Researcher: This site asks a binder to satisfy exposed backbone, hydrophobic patches and closely spaced opposite charges all at once. It belongs to a regulatory LuxR family protein from Enterobacteriaceae, and the binder is a nanobody, numbered sequentially along its chain.

Target: MDVLINGSLNNCHKLFPELTIWQLEIMVLYSAGLTQKEIASIKKISKQAVSKALNDSKDRYHLENLESIRYVFIARRLSHIPF

Starting nanobody: QVQLVESGGGSVQAGGSLRLSCAASGRTDSIGLMAWFRQAPGKERENVAVISVDTGLTYYAESVKGRFTISRDNAKNTVYLQMNSLKPEDTAVYYCAAARRDSYYERPEKDYAYWGQGTQVTVSS

In silico complex, binder last:
Amino acid sequence: MDVLINGSLNNCHKLFPELTIWQLEIMVLYSAGLTQKEIASIKKISKQAVSKALNDSKDRYHLENLESIRYVFIARRLSHIPF
Amino acid sequence: QVQLVESGGGSVQAGGSLRLSCAASGRTDSIGLMAWFRQAPGKERENVAVISVDTGLTYYAESVKGRFTISRDNAKNTVYLQMNSLKPEDTAVYYCAAARRDSYYERPEKDYAYWGQGTQVTVSS
Repeated sequence: MDVLINGSLNNCHKLFPELTIWQLEIMVLYSAGLTQKEIASIKKISKQAVSKALNDSKDRYHLENLESIRYVFIARRLSHIPF
Repeated sequence: QVQLVESGGGSVQAGGSLRLSCAASGRTDSIGLMAWFRQAPGKERENVAVISVDTGLTYYAESVKGRFTISRDNAKNTVYLQMNSLKPEDTAVYYCAAARRDSYYERPEKDYAYWGQGTQVTVSS
């Protein structure tokens, strides 16, 4: 799956400042609903590298599981959108 | 391996614009991120802008966001930095850098295995 997004990570980084740009990109793709296998294909890296990036991010924010990454990401992004 | 060659540096008055280019050659299929860094005299080298080769996602230092734009030519292994509204504090040596797709470090500068030799940008008031 080829996905060219062309967006900016700056606003996401403000919400997750402890992540590297590499980790942040992978977290954004995962939170968009892509599987680890799909991310690995897009980034042309191993699934193990994707899993490590996601688990390190999960641990950095003291989350219980990888699914929580998606929920926390979405919740933080939505809570910062003006009504 | 991968060689990076910067061009486009020079002198410009404050408020002016410059466009830097970075041509990559060699085993460029291994590159997942390209970036610009800069180092002013007496200061530590700092990240200016990043672009993901695979997704086009970008990141900017706060000091340059809204003024600088990083972009990549789809058909070429060339990355650009369009610098607008230049200020004297933008004076620095600008470096192109590239990270391999499998780079996985917690320190952003260590993620970049390949570096250009740098190009001087001087902004006079």

Modeller: Every structure and change in binding here comes from computational prediction, with no laboratory measurement. At the start, CDR2 lies along the target's loop from Ile5 to Gly7 and reaches its Glu25 and Lys43, while CDR3 meets its Lys44 and Lys52.

Researcher: In CDR3, Ser103 grazes target Trp22, and Glu106 grazes target Thr20 and Arg60. Is S103G/E106D an improvement over the start?

Modeller: Yes, a predicted improvement, and it becomes the incumbent on which designs are built. Gly103 has no lasting contact, and Asp106 brushes target Thr20 and Gln23. Binder Val50 and Pro108 now meet target Ile21 and Thr20, so the loop may settle better, though neither substitution can be credited alone.

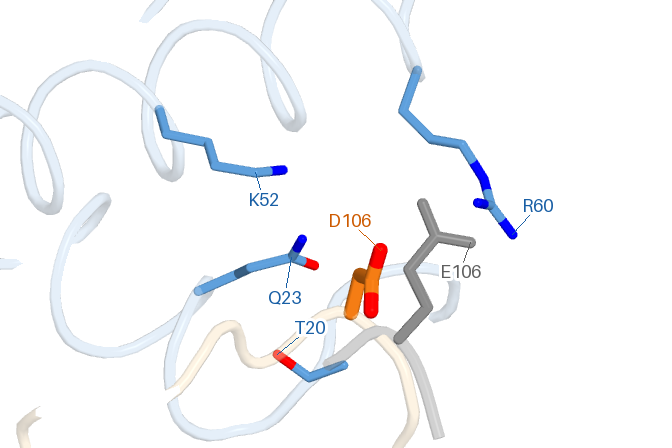
E106D, with the old side chain gray, the new one orange, and target Thr20, Gln23, Lys52 and Arg60 blue. Here and below, any dashes link polar atoms that lie close in one sampled model; some don't hold up in repeat predictions, and the text doesn't count them.

Researcher: Tyr59 in CDR2 rests against target Asn10, His13 and Ile21. Tyr105 in CDR3 touches target Trp22 and makes a backbone hydrogen bond to Thr20. Is Y59F/Y105L expected to enhance or reduce affinity?

Modeller: Expected to reduce it greatly. No reliable binding arrangement emerges, and the loss of one tyrosine's hydroxyl cannot be weighed against the loss of the other's ring.

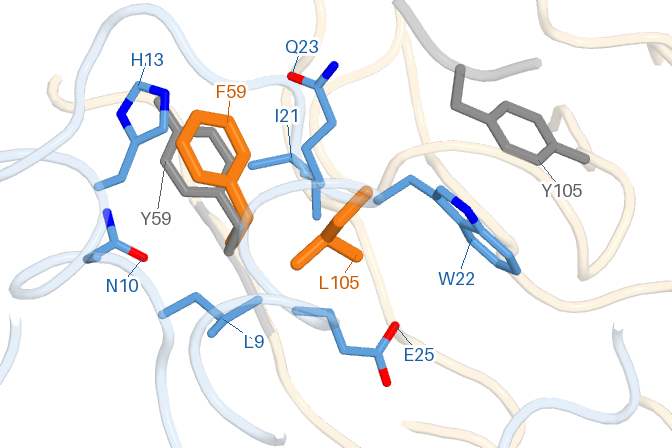
Y59F/Y105L laid onto the earlier pose, near target Asn10, His13, Ile21 and Trp22.

Researcher: In CDR2, Ser52 hydrogen-bonds to target Glu25 and Lys43, and Asp54 forms salt bridges with target Lys43 and Lys44. Does S52T/D54R improve complementarity?

Modeller: No, predicted binding worsens sharply. The nanobody's placement is uncertain, leaving no contacts to explain why.

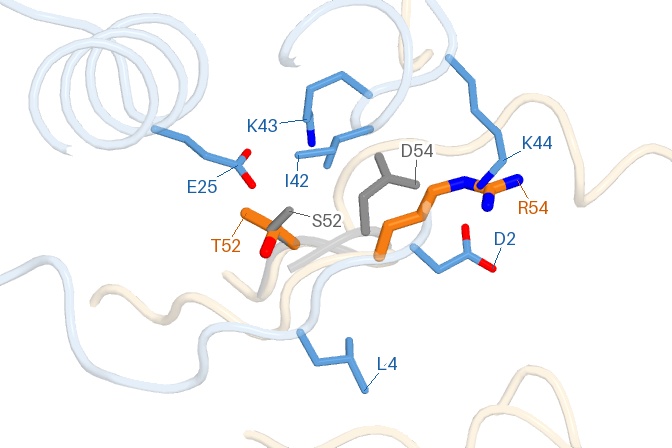
S52T/D54R laid onto the earlier pose, near target Asp2, Glu25, Lys43 and Lys44.

Researcher: Binder Thr58 pairs its backbone with target Gly7 and Leu9, next to where binder Tyr59 covers target His13 and Ile21. Characterise the outcome of T58M/Y59T.

Modeller: Severely impaired binding is predicted, with no dependable pose. Threonine at 58 may favor an extended backbone, and a short side chain at 59 probably cannot replace tyrosine.

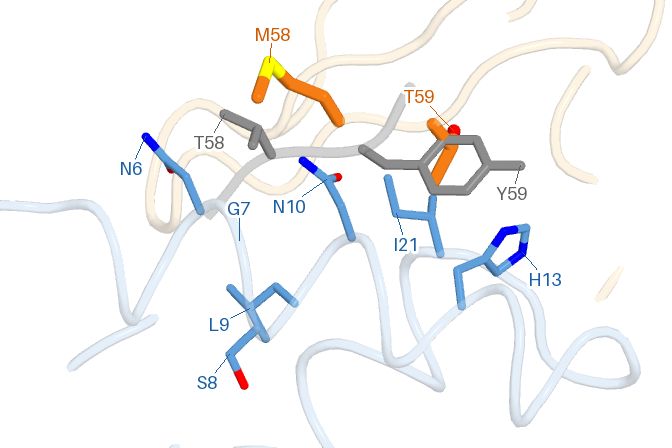
T58M/Y59T with target Gly7, Leu9, Asn10, His13 and Ile21.

Researcher: S52I/Y59D replaces the serine bonded to target Glu25 and Lys43, along with that same tyrosine. Is it an improvement over the incumbent?

Modeller: No, it is predicted to be a large step backward, without a settled complex. Nonpolar bulk between two charges and an acid beside target Ile21 could both be costly.

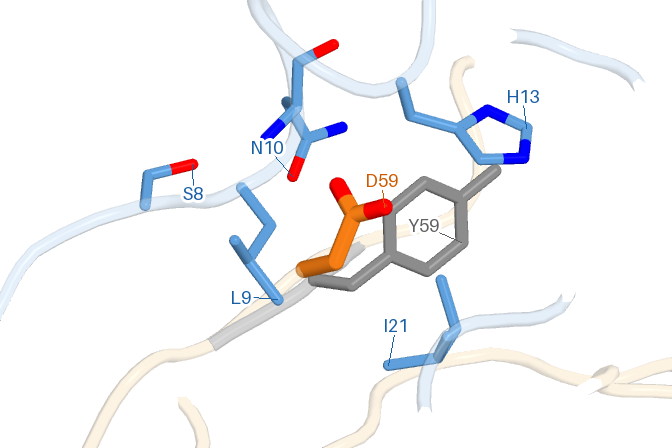
Y59D laid onto the earlier pose, near target Asn10, His13 and Ile21.

Researcher: Leu57 in CDR2 lies against target Ile5, Gly7 and Leu9. Arg101 in CDR3 touches target Lys44 and bonds to the Lys43 backbone. Should L57I/R101K enhance or reduce affinity?

Modeller: It is expected to reduce it. Ile57 contacts target Leu4, Leu9 and Glu25, while Lys101 touches target Lys44 and Ile45 without the backbone bond. Binder Asp54 also loses its bridge to target Lys43. Either altered branching or the missing guanidinium group may be responsible.

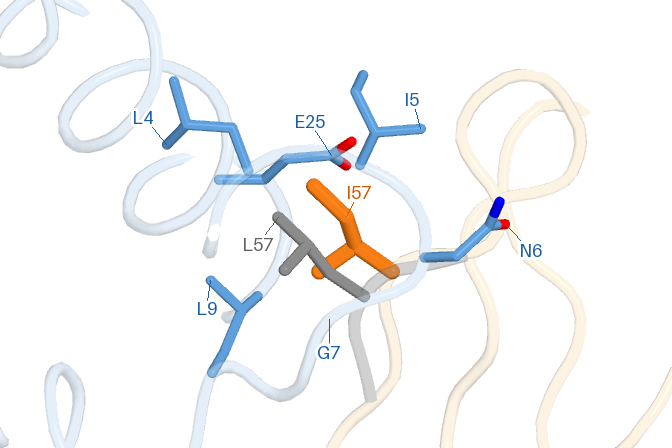
L57I with target Leu4, Ile5, Gly7, Leu9 and Glu25.

Researcher: Thr55 in CDR2 touches target Ile5, pairs with the Asn6 backbone and, like binder Ser52, hydrogen-bonds to target Glu25. Does S52I/T55H improve the fit?

Modeller: No, computed binding is far worse, and the nanobody cannot be placed with confidence. Larger side chains replace two hydroxyl-bearing ones, which may crowd target Glu25.

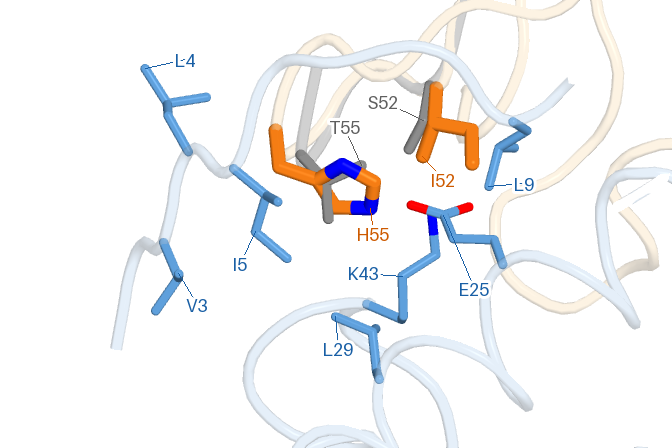
S52I/T55H laid onto the earlier pose, near target Ile5, Glu25, Leu29 and Lys43.

Researcher: Val50 in CDR2 touches target Ile21, and Tyr104 in CDR3 leans on target Lys52. How does V50Y/Y104D fare?

Modeller: Modelled binding is greatly impaired. Tyr50 still meets target Ile21, and Asp104 lies against target Trp22, but binder Leu33 and Pro108 lose their packing, and binder Asp54 its bridge to target Lys43. Extra bulk at 50 or charge at 104 may unsettle the neighboring loops.

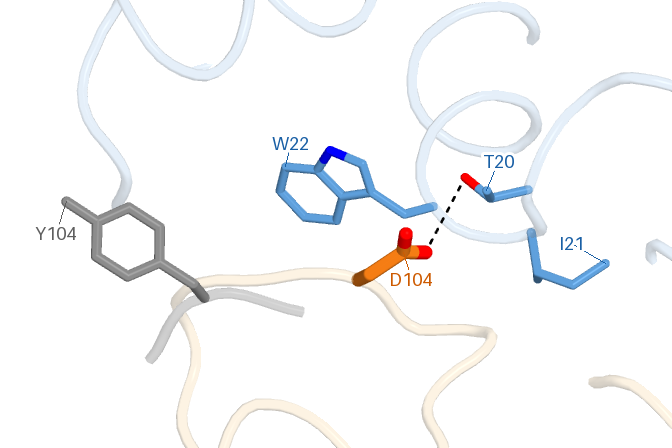
Y104D with target Thr20, Ile21 and Trp22, the old binder laid onto the new pose.

Researcher: Binder Ser52 bonds to target Glu25 and Lys43, and Pro108 in CDR3 rests on target Thr20. Is S52T/P108R an improvement over the incumbent?

Modeller: Yes, predicted binding improves, and both substitutions join the incumbent. Thr52 trades the hydrogen bonds for packing against target Glu25, Arg108 finds no stable partner, and binder Leu33 moves from target Trp22 to Ile21. The added methyl may fill space, or removing proline may relax CDR3.

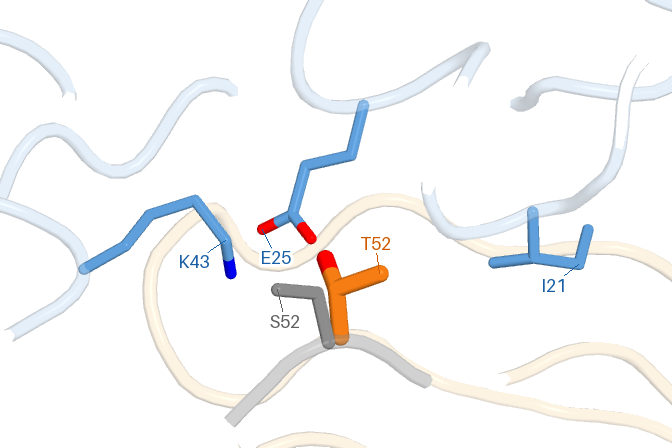
S52T with target Ile21, Glu25 and Lys43.

Researcher: That leaves Leu33 of CDR1 against target Ile21. Is L33D expected to enhance or reduce affinity?

Modeller: Expected to reduce it greatly. Asp33 sits close to target Glu25, and binder Val50 loses contact with target Ile21. The likely cause is that repulsion between two acids replaces a hydrophobic contact.

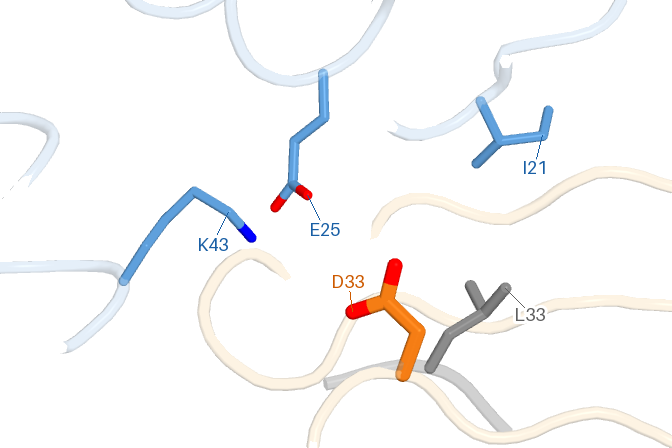
L33D with target Ile21, Glu25 and Lys43.

Researcher: Binder Thr55 now pairs its backbone with target Ile5 and Asn6, nestles among target Ile5, Glu25 and Leu29, and hydrogen-bonds to that glutamate. Does T55Y improve complementarity?

Modeller: No, predicted binding worsens. Tyr55 reaches target Val3, Leu4, Leu29 and Ile42 but makes none of those hydrogen bonds. The new hydrophobic contacts apparently fail to repay the lost polar fit.

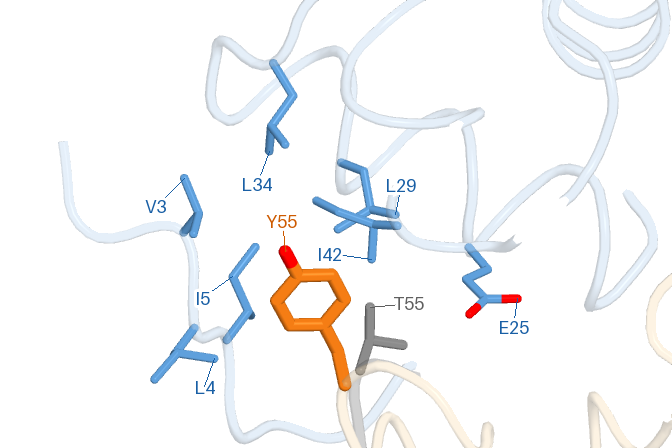
T55Y with target Val3, Leu4, Glu25, Leu29 and Ile42.

Researcher: T55Y/Y59R replaces that threonine together with binder Tyr59, which covers target Leu9, Asn10, His13 and Ile21 and bonds to the histidine. Characterise the outcome.

Modeller: Predicted binding is severely impaired, and the nanobody shifts position. Tyr55 touches target Leu9 and Leu29, while Arg59 meets target Ile21 and bonds to the backbone of target His13, Phe16 and Leu19. Binder Leu57 leaves target Ile5 and Gly7, suggesting that the new bonds come at the price of displacing CDR2.

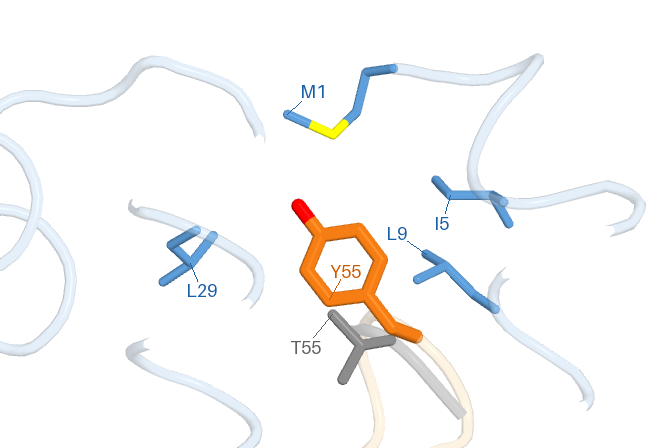
T55Y with target Met1, Ile5, Leu9 and Leu29, the old binder laid onto the new pose.

Researcher: Binder Thr55 holds target Glu25 and the nearby loop, whereas Glu109 in CDR3 has no persistent target contact. Is T55S/E109A an improvement?

Modeller: No, it is predicted to be on par, so the incumbent stays. Ser55 still touches and hydrogen-bonds to target Glu25, though the backbone pairing is gone, and Ala109 has no regular partner. A small side chain offering that acid a hydroxyl may suffice here.

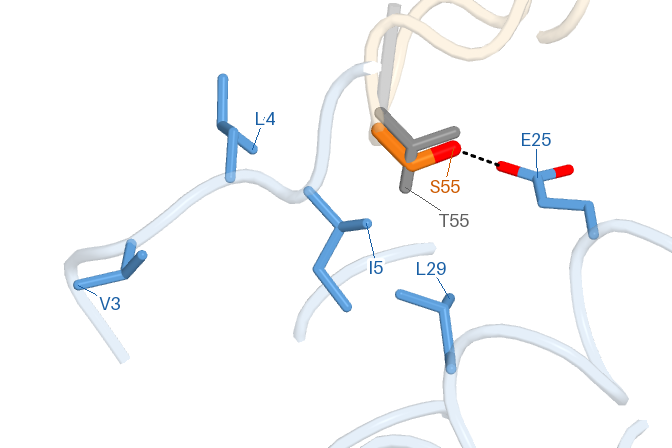
T55S with target Ile5, Glu25 and Leu29.

Researcher: Binder Asp54 bridges to target Lys43 but lies near target Glu25, the acid that binder Thr55 bonds to. Should D54Q/T55R enhance or reduce affinity?

Modeller: It is expected to reduce it. Gln54 touches target Ile42 and Lys43, and Arg55 lies against target Leu29 and Ile42 without bridging to Glu25. Binder Leu57 also loses target Ile5. As with tyrosine, a large residue at 55 may forfeit the polar fit, though the lost salt bridge could contribute.

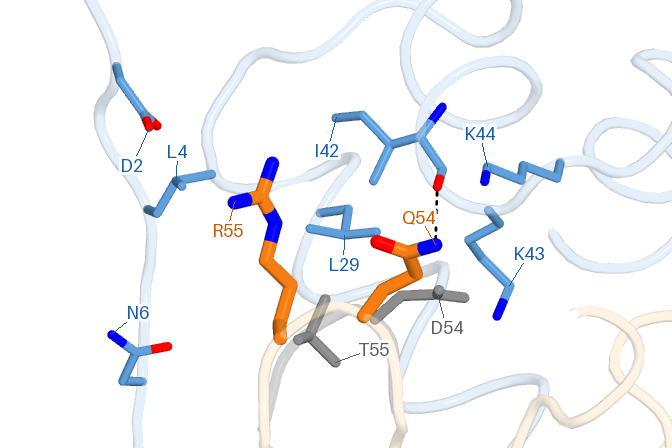
D54Q/T55R with target Leu29, Ile42, Lys43 and Lys44.

Researcher: Binder Thr52 and Thr55 both press against target Glu25. Does T52S/T55S improve complementarity?

Modeller: No, modelled binding worsens sharply. Both serines hydrogen-bond to target Glu25, yet binder Asp54 and Leu57 lose some packing, and binder Tyr59 its bond to target His13. Since Ser55 is tolerated alongside Thr52, the methyl at 52 probably matters, at least once the one at 55 is gone.

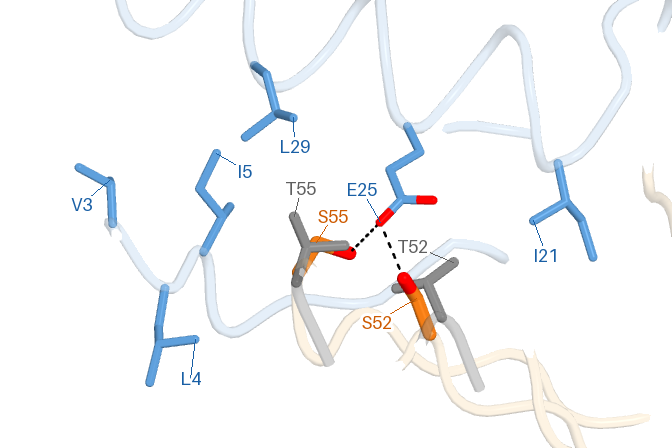
T52S/T55S with target Ile5, Ile21, Glu25 and Leu29.

Researcher: In CDR2, Thr52 rests on target Glu25, and Gly56 skims target Leu4, Asn6 and Gly7. What is the outcome of T52D/G56D?

Modeller: Greatly impaired binding is predicted. Asp52 bridges to target Lys43 but is pressed against target Glu25, while Asp56 only brushes target Gly7. Binder Leu33 and Val50 both lose target Ile21. Repulsion from the glutamate is a plausible cause, as with Asp33.

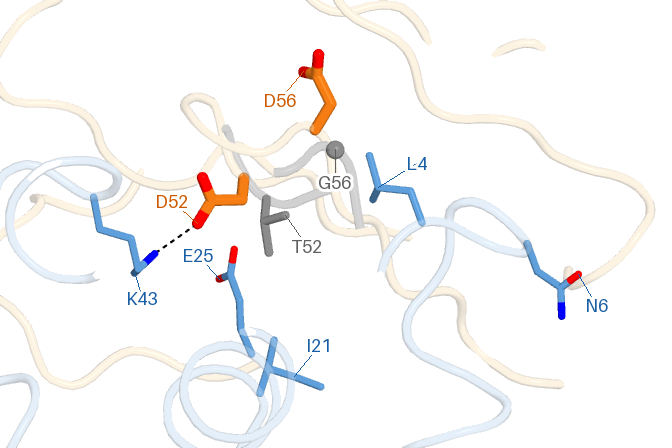
T52D/G56D with target Leu4, Asn6, Ile21, Glu25 and Lys43.

Researcher: Binder Asp54 still has its salt bridge to target Lys43, with target Glu25 close by. Is D54R an improvement over the incumbent?

Modeller: Yes, a predicted improvement, and it becomes the incumbent. Arg54 lies against target Asp2, Lys43 and Lys44 and pairs its backbone with target Val3. That new bond and the removal of an acid near target Glu25 may outweigh the lost bridge. The earlier S52T/D54R design, predicted to bind poorly, differs only in having Pro108, so position 108 matters in a way the contacts do not explain.

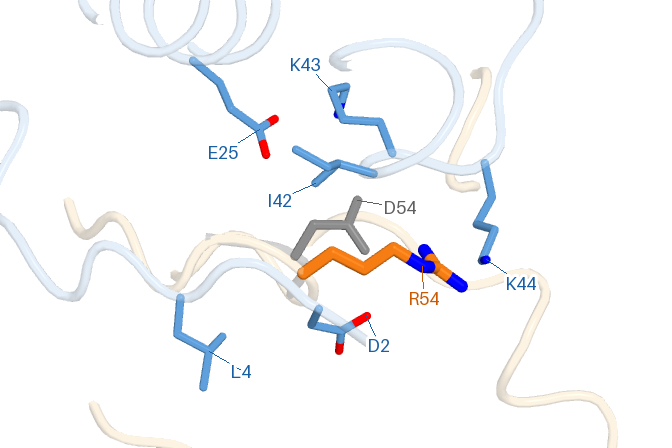
D54R with target Asp2, Glu25, Lys43 and Lys44.

Researcher: Binder Gly56 again just skims target Leu4, Asn6 and Gly7. Is G56D expected to enhance or reduce affinity?

Modeller: Expected to do neither, so glycine stays. Asp56 grazes target Gly7, and binder Thr55 loses its backbone bonds to target Ile5 and Asn6, which therefore seem dispensable. This also points to Asp52 as the likelier problem in T52D/G56D.

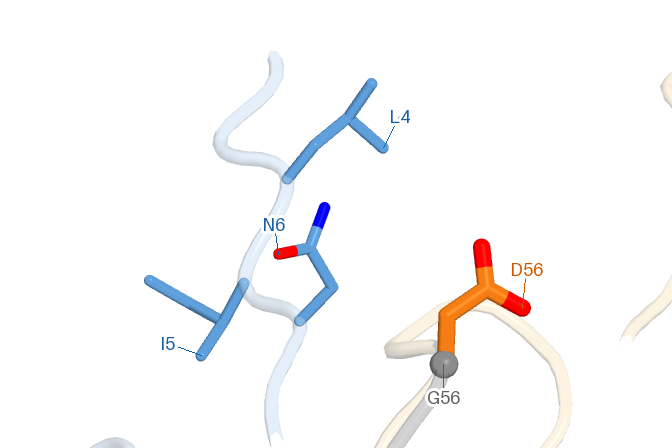
G56D with target Leu4, Ile5 and Asn6.

Researcher: Which design is best overall?

Modeller: The one carrying S52T/D54R/S103G/E106D/P108R. It is predicted to bind far better than the start, with a confidently modelled interface.

Final nanobody: QVQLVESGGGSVQAGGSLRLSCAASGRTDSIGLMAWFRQAPGKERENVAVITVRTGLTYYAESVKGRFTISRDNAKNTVYLQMNSLKPEDTAVYYCAAARRDGYYDRREKDYAYWGQGTQVTVSS

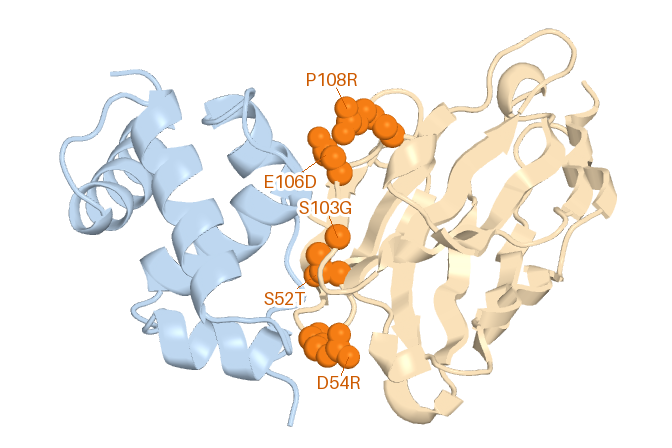
The final complex, with the target pale blue, the binder pale orange and the side chains that differ from the start as orange spheres.

Researcher: What does this target want from a binder?

Modeller: The predictions favor a CDR2 laid closely along the target's N-terminal stretch, with Arg54 and Thr58 pairing backbone to backbone, Leu57 against target Ile5 and Leu9, and Tyr59 covering target His13 and Ile21. Around target Glu25 they favor small, neutral, hydroxyl-bearing side chains: threonine at 52, and threonine or serine at 55. Binder Val50, Tyr104 and Tyr105 cover the patch at target Ile21 and Trp22, and binder Arg101 holds the target backbone at Lys44, though these residues, like 57 to 59, are only varied in pairs. Gly103, Asp106 and Arg108 complete the favored CDR3.

They disfavor acids near target Glu25, especially at binder 33 and probably 52, bulky residues at 52 or 55, and replacing Tyr59. A substitution that fares badly in one design may still be favored after a change in another loop.